A glutamate on one of the target's helices marks this binding site, a negative charge among mostly nonpolar and small polar side chains. The target is a DUF1127 domain-containing protein from Rhodobacterales, possibly just one domain of it, and the binder is a 124-residue nanobody. Nothing here is measured: all structures and binding effects are computational predictions.

Target sequence: MAYTTDTRSAGLGQRIAALRASLADRVAKSKIYRTTFNELQALTDRDLADLGISRSMIKRIAIEASEAK

Starting nanobody: QVQLVESGGGLVQAGGSLTLSCVASGRISRIYAMGWFRQAPGKEREFVAAINWSGGSTNYADSVKGRFTISRDDAKNTVYLQMNSLKPEETAVYYCAASLLRYVFHIKPKLLYWGQGTQVTVSS

Predicted starting complex, target first:
């Protein structure tokens, strides 16, 4: 016969999935930050000037890129 | 320096199709992505589509998925936007853009190289 599943068990599974998604989001943001920071650091002074960026702005730009997703 | 030149804009009836082209020249070896934005009168410039130069992966705004296709021709350093089933609200200036960075294309438009834009007008 048909039986209901334990509601507490189903709720726990949803909470674990939420934690895993949050961790995955943090990892993705860290990758975006590091990649963007390193790419900006590697640009020539001419490329940065063309884009209107000073080297002092690089960290802030990389943080903003990682937070915008 | 990267220079981008768009072409292919024009007048088209609703439901019609149009293909935009963008040719890149200059110091193009460091381009990671190219794509398209558009700006309707009185609105902010918005992301439409992009293609990664390495691997060719594509990304689309939700409003154009299934109707627009971005593609590239590496030999000509050209990106194309095929626009099908056009709607009057898609009337805008369409801008080609290029990025030297992987993750900022639709997030930080100020970090992109820009073309001059091509007008697309969709009449009802």
């Amino acid at each position: 016969m048909a039986y209901t599943t334990d509601t507490r068990s189903a709720g726990l599974g949803q909470r674990i999935a939420a934690l895993r998604a949050s961790l995955a989001d943090r990892v993705a943001k860290s990758k975006i930050y590091r990649t963007t920071f390193n790419e900006l650091q590697a640009l020539t002074d001419r490329d940065l000037a063309d884009l209107g960026i000073s080297r002092s702005m690089i960290k802030r730009i990389a943080i903003e890129a990682s937070e915008a997703k | 320096q990267v220079q981008l030149v768009e072409s292919g804009g024009g007048l088209v009836q609703a439901g019609g199709s149009l293909t935009l082209s963008c040719v890149a020249s200059g110091r193009i070896s460091r381009i990671y992505a190219m794509g398209w934005f558009r700006q309707a009168p009185g609105k902010e410039r918005e992301f439409v589509a992009a293609i990664n130069w390495s691997g060719g992966s594509t990304n689309y705004a939700d409003s154009v998925k299934g109707r627009f296709t971005i593609s590239r021709d590496d030999a000509k350093n050209t990106v194309y936007l095929q626009m099908n089933s056009l709607k009057p609200e898609e009337t805008a200036v369409y801008y080609c853009a290029a990025s030297l960075l992987r993750y900022v294309f639709h997030i930080k438009p100020k970090l992109l190289y820009w073309g001059q834009g091509t007008q697309v007008t969709v009449s009802s």

Numbering runs sequentially along each chain and follows no antibody scheme. That glutamate is the target's Glu39, and the nanobody's CDR3 loop meets it with Leu101 and Arg102. The same loop reaches the target's Ile32 and Thr35 on one side of it, Leu40 and Leu43 on the other, and Glu64, Ala65 and Ala68 farther along the chain. Every edit is to the nanobody, and each mutant is compared with the working design, the best one so far.

## Mutant 1

Q: What does Y32N/V104F, in CDR1 and CDR3 respectively, do to the starting design?

A: It is expected to hurt. Tyr32 has no lasting hold on the target, and Val104 only grazes the target's Thr36 and Ala65. Phenylalanine may be too bulky there, but the mutant cannot be placed reliably, and neither edit can be singled out.

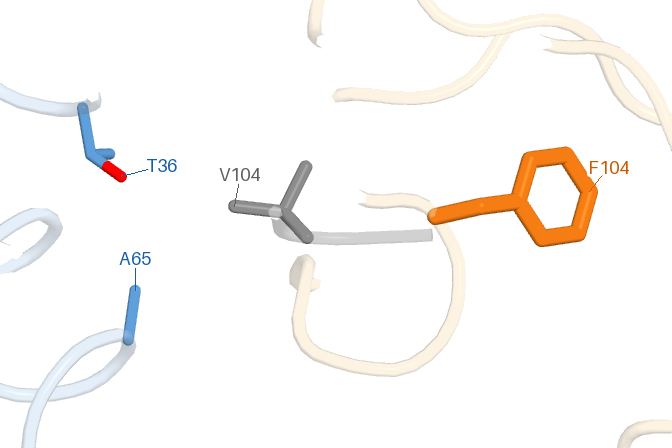
V104F, with the mutant laid onto the earlier design's pose, near the target's Thr36 and Ala65; old side chains are gray, new ones orange and target residues blue. Each close-up shows one of several predicted models, with close polar atoms joined by dashes; the text follows the consensus of the predictions, so the two can differ.

## Mutant 2

Q: How does L112I, in CDR3, fare?

A: Predicted binding is reduced. Leu112 merely brushes the target's Leu51, yet with isoleucine the pose becomes uncertain. So faint a contact does not explain the loss.

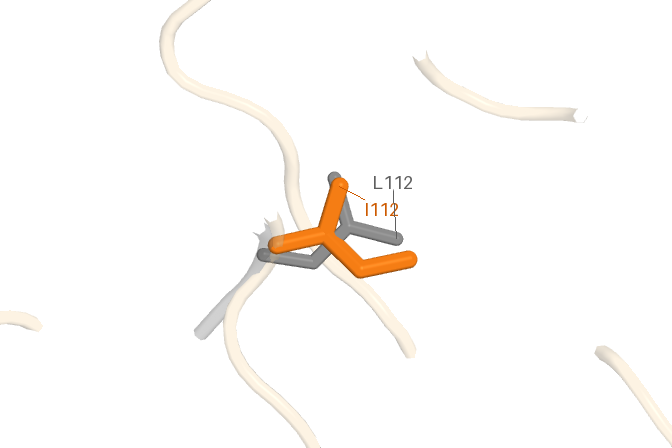
L112I, with no target residue near enough to draw.

## Mutant 3

Q: What follows from Y103K/L111F in CDR3?

A: The mutant comes out far behind in the prediction. Tyr103 lies against the target's Ile32 and Thr35, and Leu111 against its Ile53 and Ile61. One edit puts a charge on a largely nonpolar patch while the other adds bulk. Either could be responsible, and no dependable pose emerges.

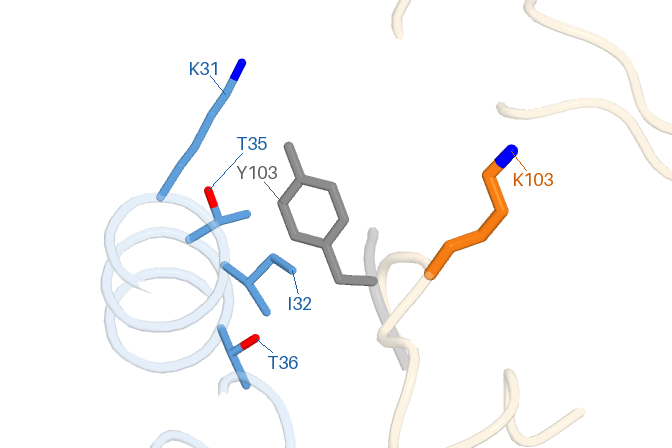
Y103K beside the target's Lys31, Ile32, Thr35 and Thr36.

## Mutant 4

Q: What happens with L100I/K108I, both in CDR3?

A: Predicted binding is improved, and this becomes the working design. Ile100 rests on the target's Leu43, as leucine did. Lys108's salt bridge to the target's Glu64 gives way to Ile108 packing against Glu64 and Ala65, while the binder's Tyr113 loses touch with the target's Asp50. Covering that helix surface may be worth more than an ion pair competing with water, though the two edits are not separated.

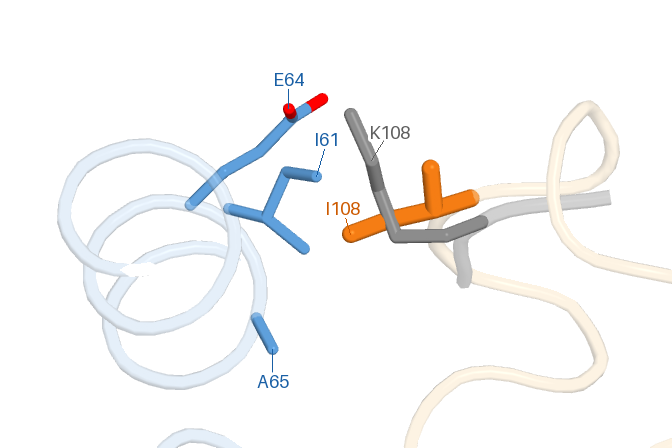
K108I beside the target's Ile61, Glu64 and Ala65.

## Mutant 5

Q: Y103F removes a single hydroxyl. What is the effect?

A: It is expected to hurt badly. Tyr103 covers the target's Ile32 and Thr35, whereas the phenylalanine version has no trustworthy pose. The hydroxyl appears to matter, but no hydrogen bond is seen for it, so the contacts leave the reason open.

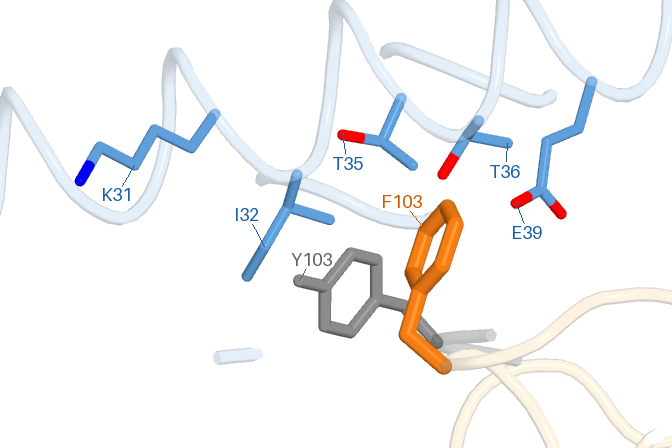
Y103F with the target's Lys31, Ile32, Thr35, Thr36 and Glu39.

## Mutant 6

Q: How does Y32H/R102S/L112N compare?

A: It is superior by the score, and all three edits carry forward. Arg102 leans on the target's Thr35 and Glu39 and forms a salt bridge with the latter. Ser102 gives these up, keeps the backbone hydrogen bond to Glu39 and adds one from its side chain. A short hydroxyl may suit that carboxylate at less cost in flexibility. His32 skims Glu39 as tyrosine did, and position 112 stays clear of the target, but either could share the credit.

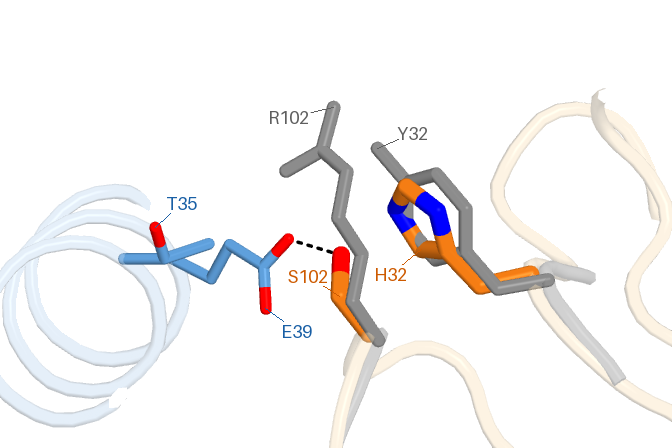
R102S and Y32H near the target's Thr35 and Glu39.

## Mutant 7

Q: Where does R27I/Y103L land?

A: Far behind the working design in the prediction. In CDR1, Arg27 forms a salt bridge with the target's Asp47, which isoleucine cannot replace. Leu103 still meets the target's Ile32 and Thr35, but without tyrosine's ring or hydroxyl. Both losses are plausible causes.

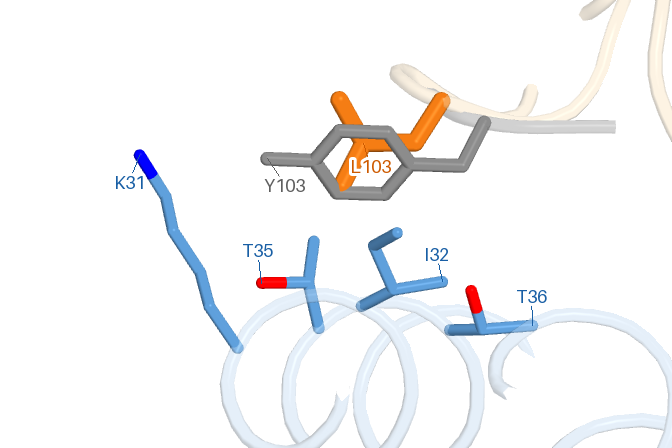
Y103L beside the target's Lys31, Ile32, Thr35 and Thr36.

## Mutant 8

Q: What does the longer side chain of I100M do?

A: Predicted binding is essentially unchanged, so Ile100 stays. Methionine keeps the target's Leu43 and also reaches Asp47. The binder's Arg30 gains contact with Leu43 and a hydrogen bond to the backbone of the target's Ala42, and its Leu101 picks up Glu39. Extra contacts need not add up to a predicted gain.

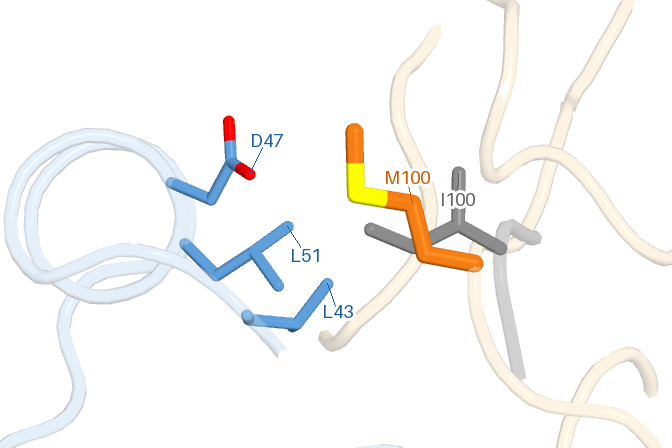
I100M with the target's Leu43, Asp47 and Leu51.

## Mutant 9

Q: And I108S, which is small and polar?

A: It is inferior by the score. Serine loses isoleucine's contact with the target's Glu64 and Ala65, and a new touch between the binder's Ile107 and the target's Lys69 does not compensate. Position 108 seems to need enough nonpolar bulk to reach the helix.

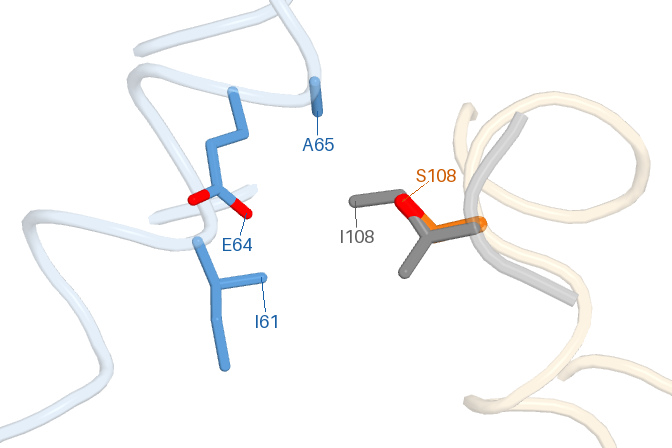
I108S near the target's Ile61, Glu64 and Ala65.

## Mutant 10

Q: What comes of S102Q/H106F/I108H, all in CDR3?

A: Predicted binding is sharply reduced. Gln102 touches the target's Thr35 and keeps the backbone bond to Glu39, but loses serine's side-chain bond. His108 contacts and hydrogen-bonds to the target's Glu64 while leaving Ala65. Position 106 stays off the target, and the binder's Leu111 gains the target's Ile61. The losses at 102 and 108 are the likelier causes, though neither is isolated.

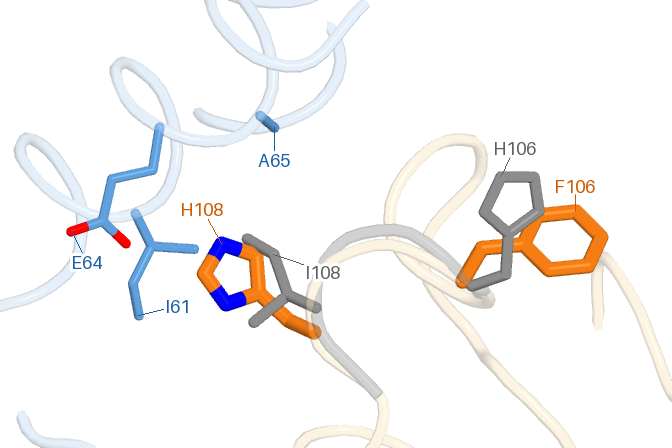
I108H and H106F, shown with the target's Ile61, Glu64 and Ala65.

## Mutant 11

Q: How does I100M/Y103H/I108E perform?

A: It is expected to hurt greatly. Met100 again reaches the target's Leu43 and Asp47, and alone it was neutral. His103 keeps the target's Ile32 and Thr35 with a smaller, more polar ring. Glu108 replaces nonpolar packing with a negative charge close to the target's Glu64. That repulsion is a natural suspect, along with the missing tyrosine.

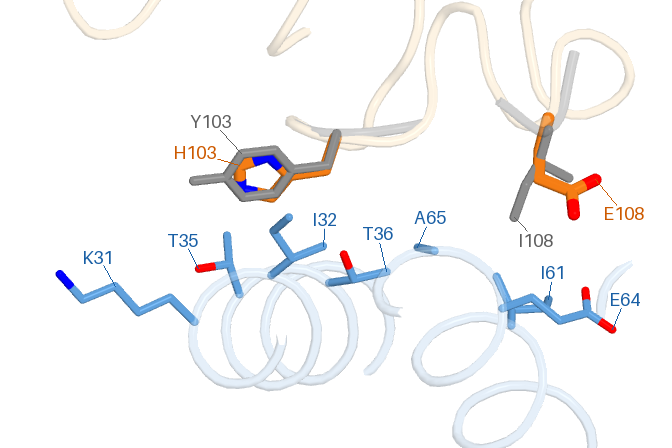
Y103H and I108E with the target's Lys31, Ile32, Thr35, Thr36, Ile61, Glu64 and Ala65.

## Mutant 12

Q: What is the result of R30Y/H32N/I100T?

A: The mutant is far inferior by the score. Position 30, in CDR1, swaps a salt bridge to the target's Asp47 for contact with Leu43. Thr100 only skims the target's Glu39, Leu43 and Leu51, where isoleucine sat firmly on Leu43. Asn32 remains marginal. The lost ion pair and looser packing probably outweigh a new contact between the binder's Val104 and the target's Ala65.

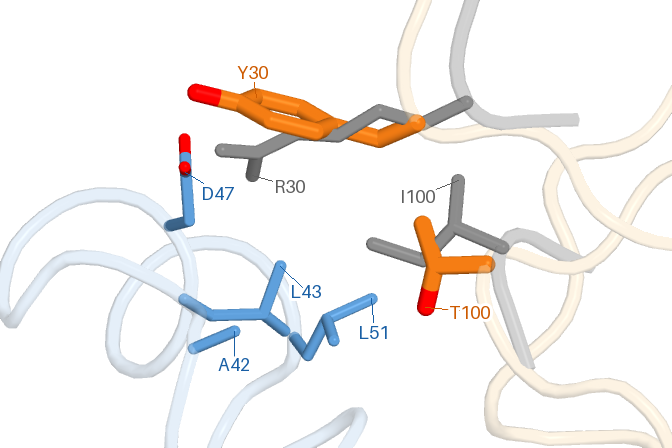
I100T and R30Y near the target's Ala42, Leu43, Asp47 and Leu51.

## Mutant 13

Q: L101M/V104I keeps both positions hydrophobic. How does it do?

A: It falls far behind in the prediction. Met101 keeps the target's Leu40 and adds Glu39, Ile104 grazes Thr36 and Ala65 as valine did, and the binder's Leu111 gains Ile61. The contacts do not account for the drop, though this part of the loop may be sensitive to shape.

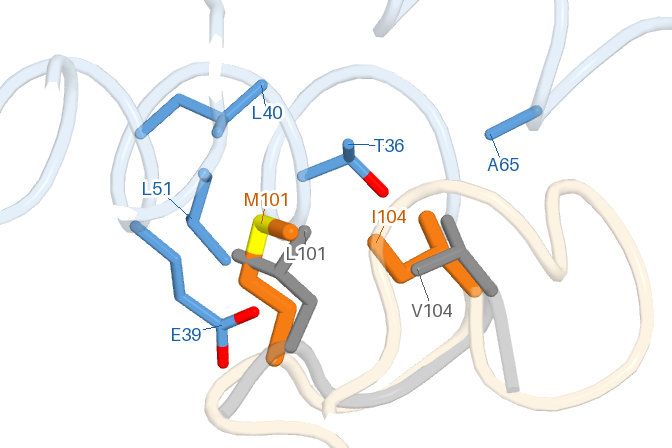
L101M and V104I with the target's Thr36, Glu39, Leu40, Leu51 and Ala65.

## Mutant 14

Q: What does I107L, in CDR3, change?

A: Predicted binding stays about level, and the edit is not kept. Both isomers rest on the target's Ala68, which seems indifferent to where the side chain branches.

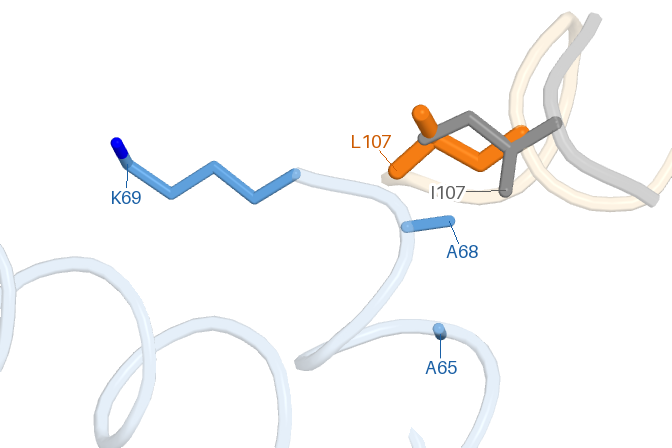
I107L near the target's Ala65, Ala68 and Lys69.

## Mutant 15

Q: What about a charge at the same position, I107R?

A: It is expected to help, and it joins the working design. Arg107 still lies against the target's Ala68, and the binder's Leu101 gains contact with Glu39. Arginine can pack with its stem while its tip stays in water, which may suit this spot. No new salt bridge appears, so the contacts explain little of the gain.

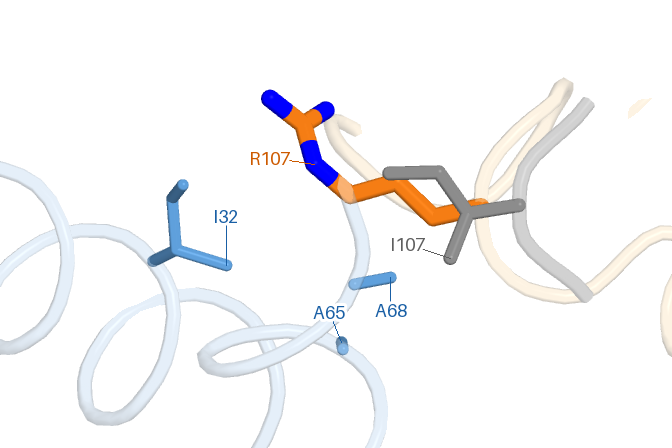
I107R with the target's Ile32, Ala65 and Ala68.

## Mutant 16

Q: How does the aromatic edit I108F fare?

A: Predicted binding is greatly reduced. Phenylalanine touches the target's Glu64 but loses Ala65, where isoleucine holds both. Taken with the serine result, this suggests that fit matters here as well as hydrophobicity.

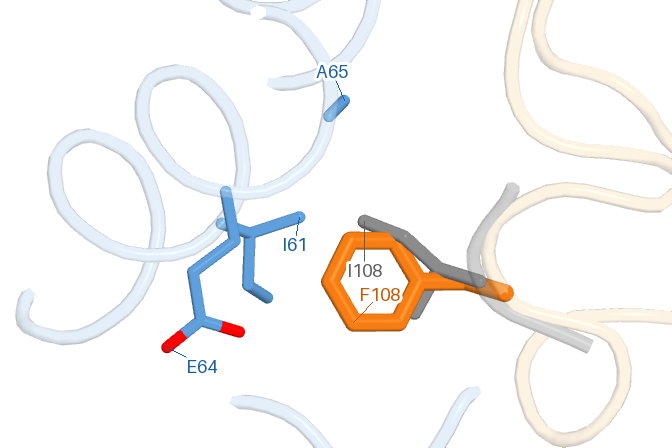
I108F beside the target's Ile61, Glu64 and Ala65.

## Mutant 17

Q: What does S102K/Y103I/I108M produce?

A: A design far inferior by the score. Lys102 lies along the target's Glu39 and keeps the backbone bond, but forms no salt bridge and loses serine's side-chain bond. Ile103 shifts from the target's Ile32 and Thr35 to Thr36. Met108 keeps Glu64 and Ala65, and the binder's Arg107 gains a hydrogen bond to the backbone of Ala68. Suspicion falls mostly on 102 and 103.

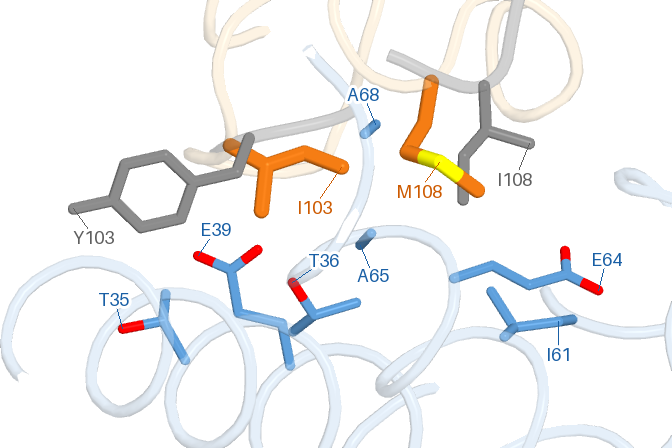
Y103I and I108M with the target's Thr35, Thr36, Glu39, Ile61, Glu64, Ala65 and Ala68.

## Mutant 18

Q: What is the effect of R107Y?

A: It is expected to hurt considerably. Tyrosine keeps the target's Ala68 and adds Lys69, and the binder's Ile100 gains Leu51, so lost contacts are not the explanation. Since isoleucine, leucine and arginine are all accommodated, a rigid ring may fit poorly, and losing the charge may add to the cost.

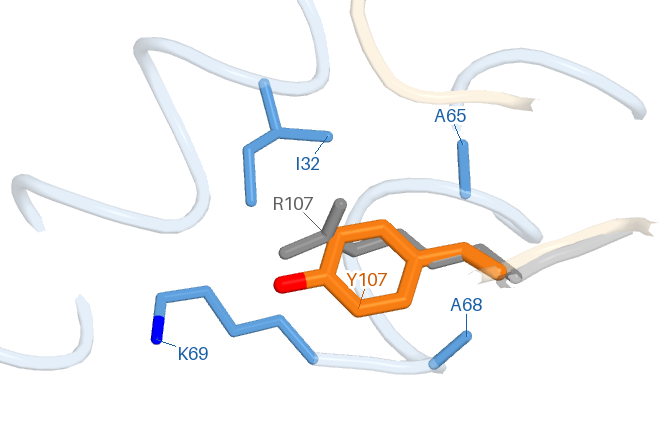
R107Y with the target's Ile32, Ala65, Ala68 and Lys69.

## What this target wants

The best design is mutant 15, which carries Y32H/L100I/R102S/I107R/K108I/L112N. It comes out far ahead of the start in the prediction, with a confidently modelled interface.

Final nanobody: QVQLVESGGGLVQAGGSLTLSCVASGRISRIHAMGWFRQAPGKEREFVAAINWSGGSTNYADSVKGRFTISRDDAKNTVYLQMNSLKPEETAVYYCAASILSYVFHRIPKLNYWGQGTQVTVSS

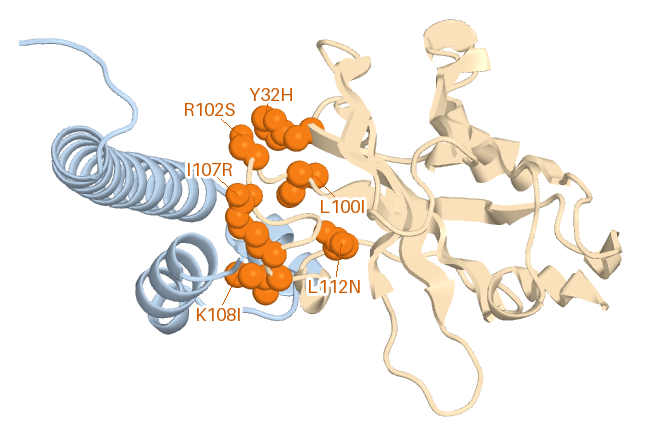
The whole final complex, target pale blue and binder pale orange, with side chains that differ from the start as orange spheres.

CDR3 carries most of the interface. The predictions favor isoleucine or methionine at 100 against the target's Leu43, leucine at 101 against Glu39 and Leu40, and serine at 102 hydrogen-bonding to Glu39, although that serine arrived with other edits. They favor tyrosine at 103 over the target's Ile32 and Thr35, where even phenylalanine fares badly. Arginine does best at 107 beside the target's Ala68, and isoleucine at 108 across Glu64 and Ala65. Around this core, the binder's Tyr113 meets the target's Asp50 and Leu51, and its Gln1 makes a backbone hydrogen bond to Asp50. Its Arg27 and Arg30 pair with the target's Asp47, though Arg27 also sits near the like-charged Arg46.

The predictions disfavor tyrosine at 107 and either serine or phenylalanine at 108. With less certainty, because the edits came in groups, they also argue against an acid facing Glu64, removing either of those CDR1 arginines, and enlarging Val104. Throughout, they favor side chains that fit the surface over those that simply touch more of it.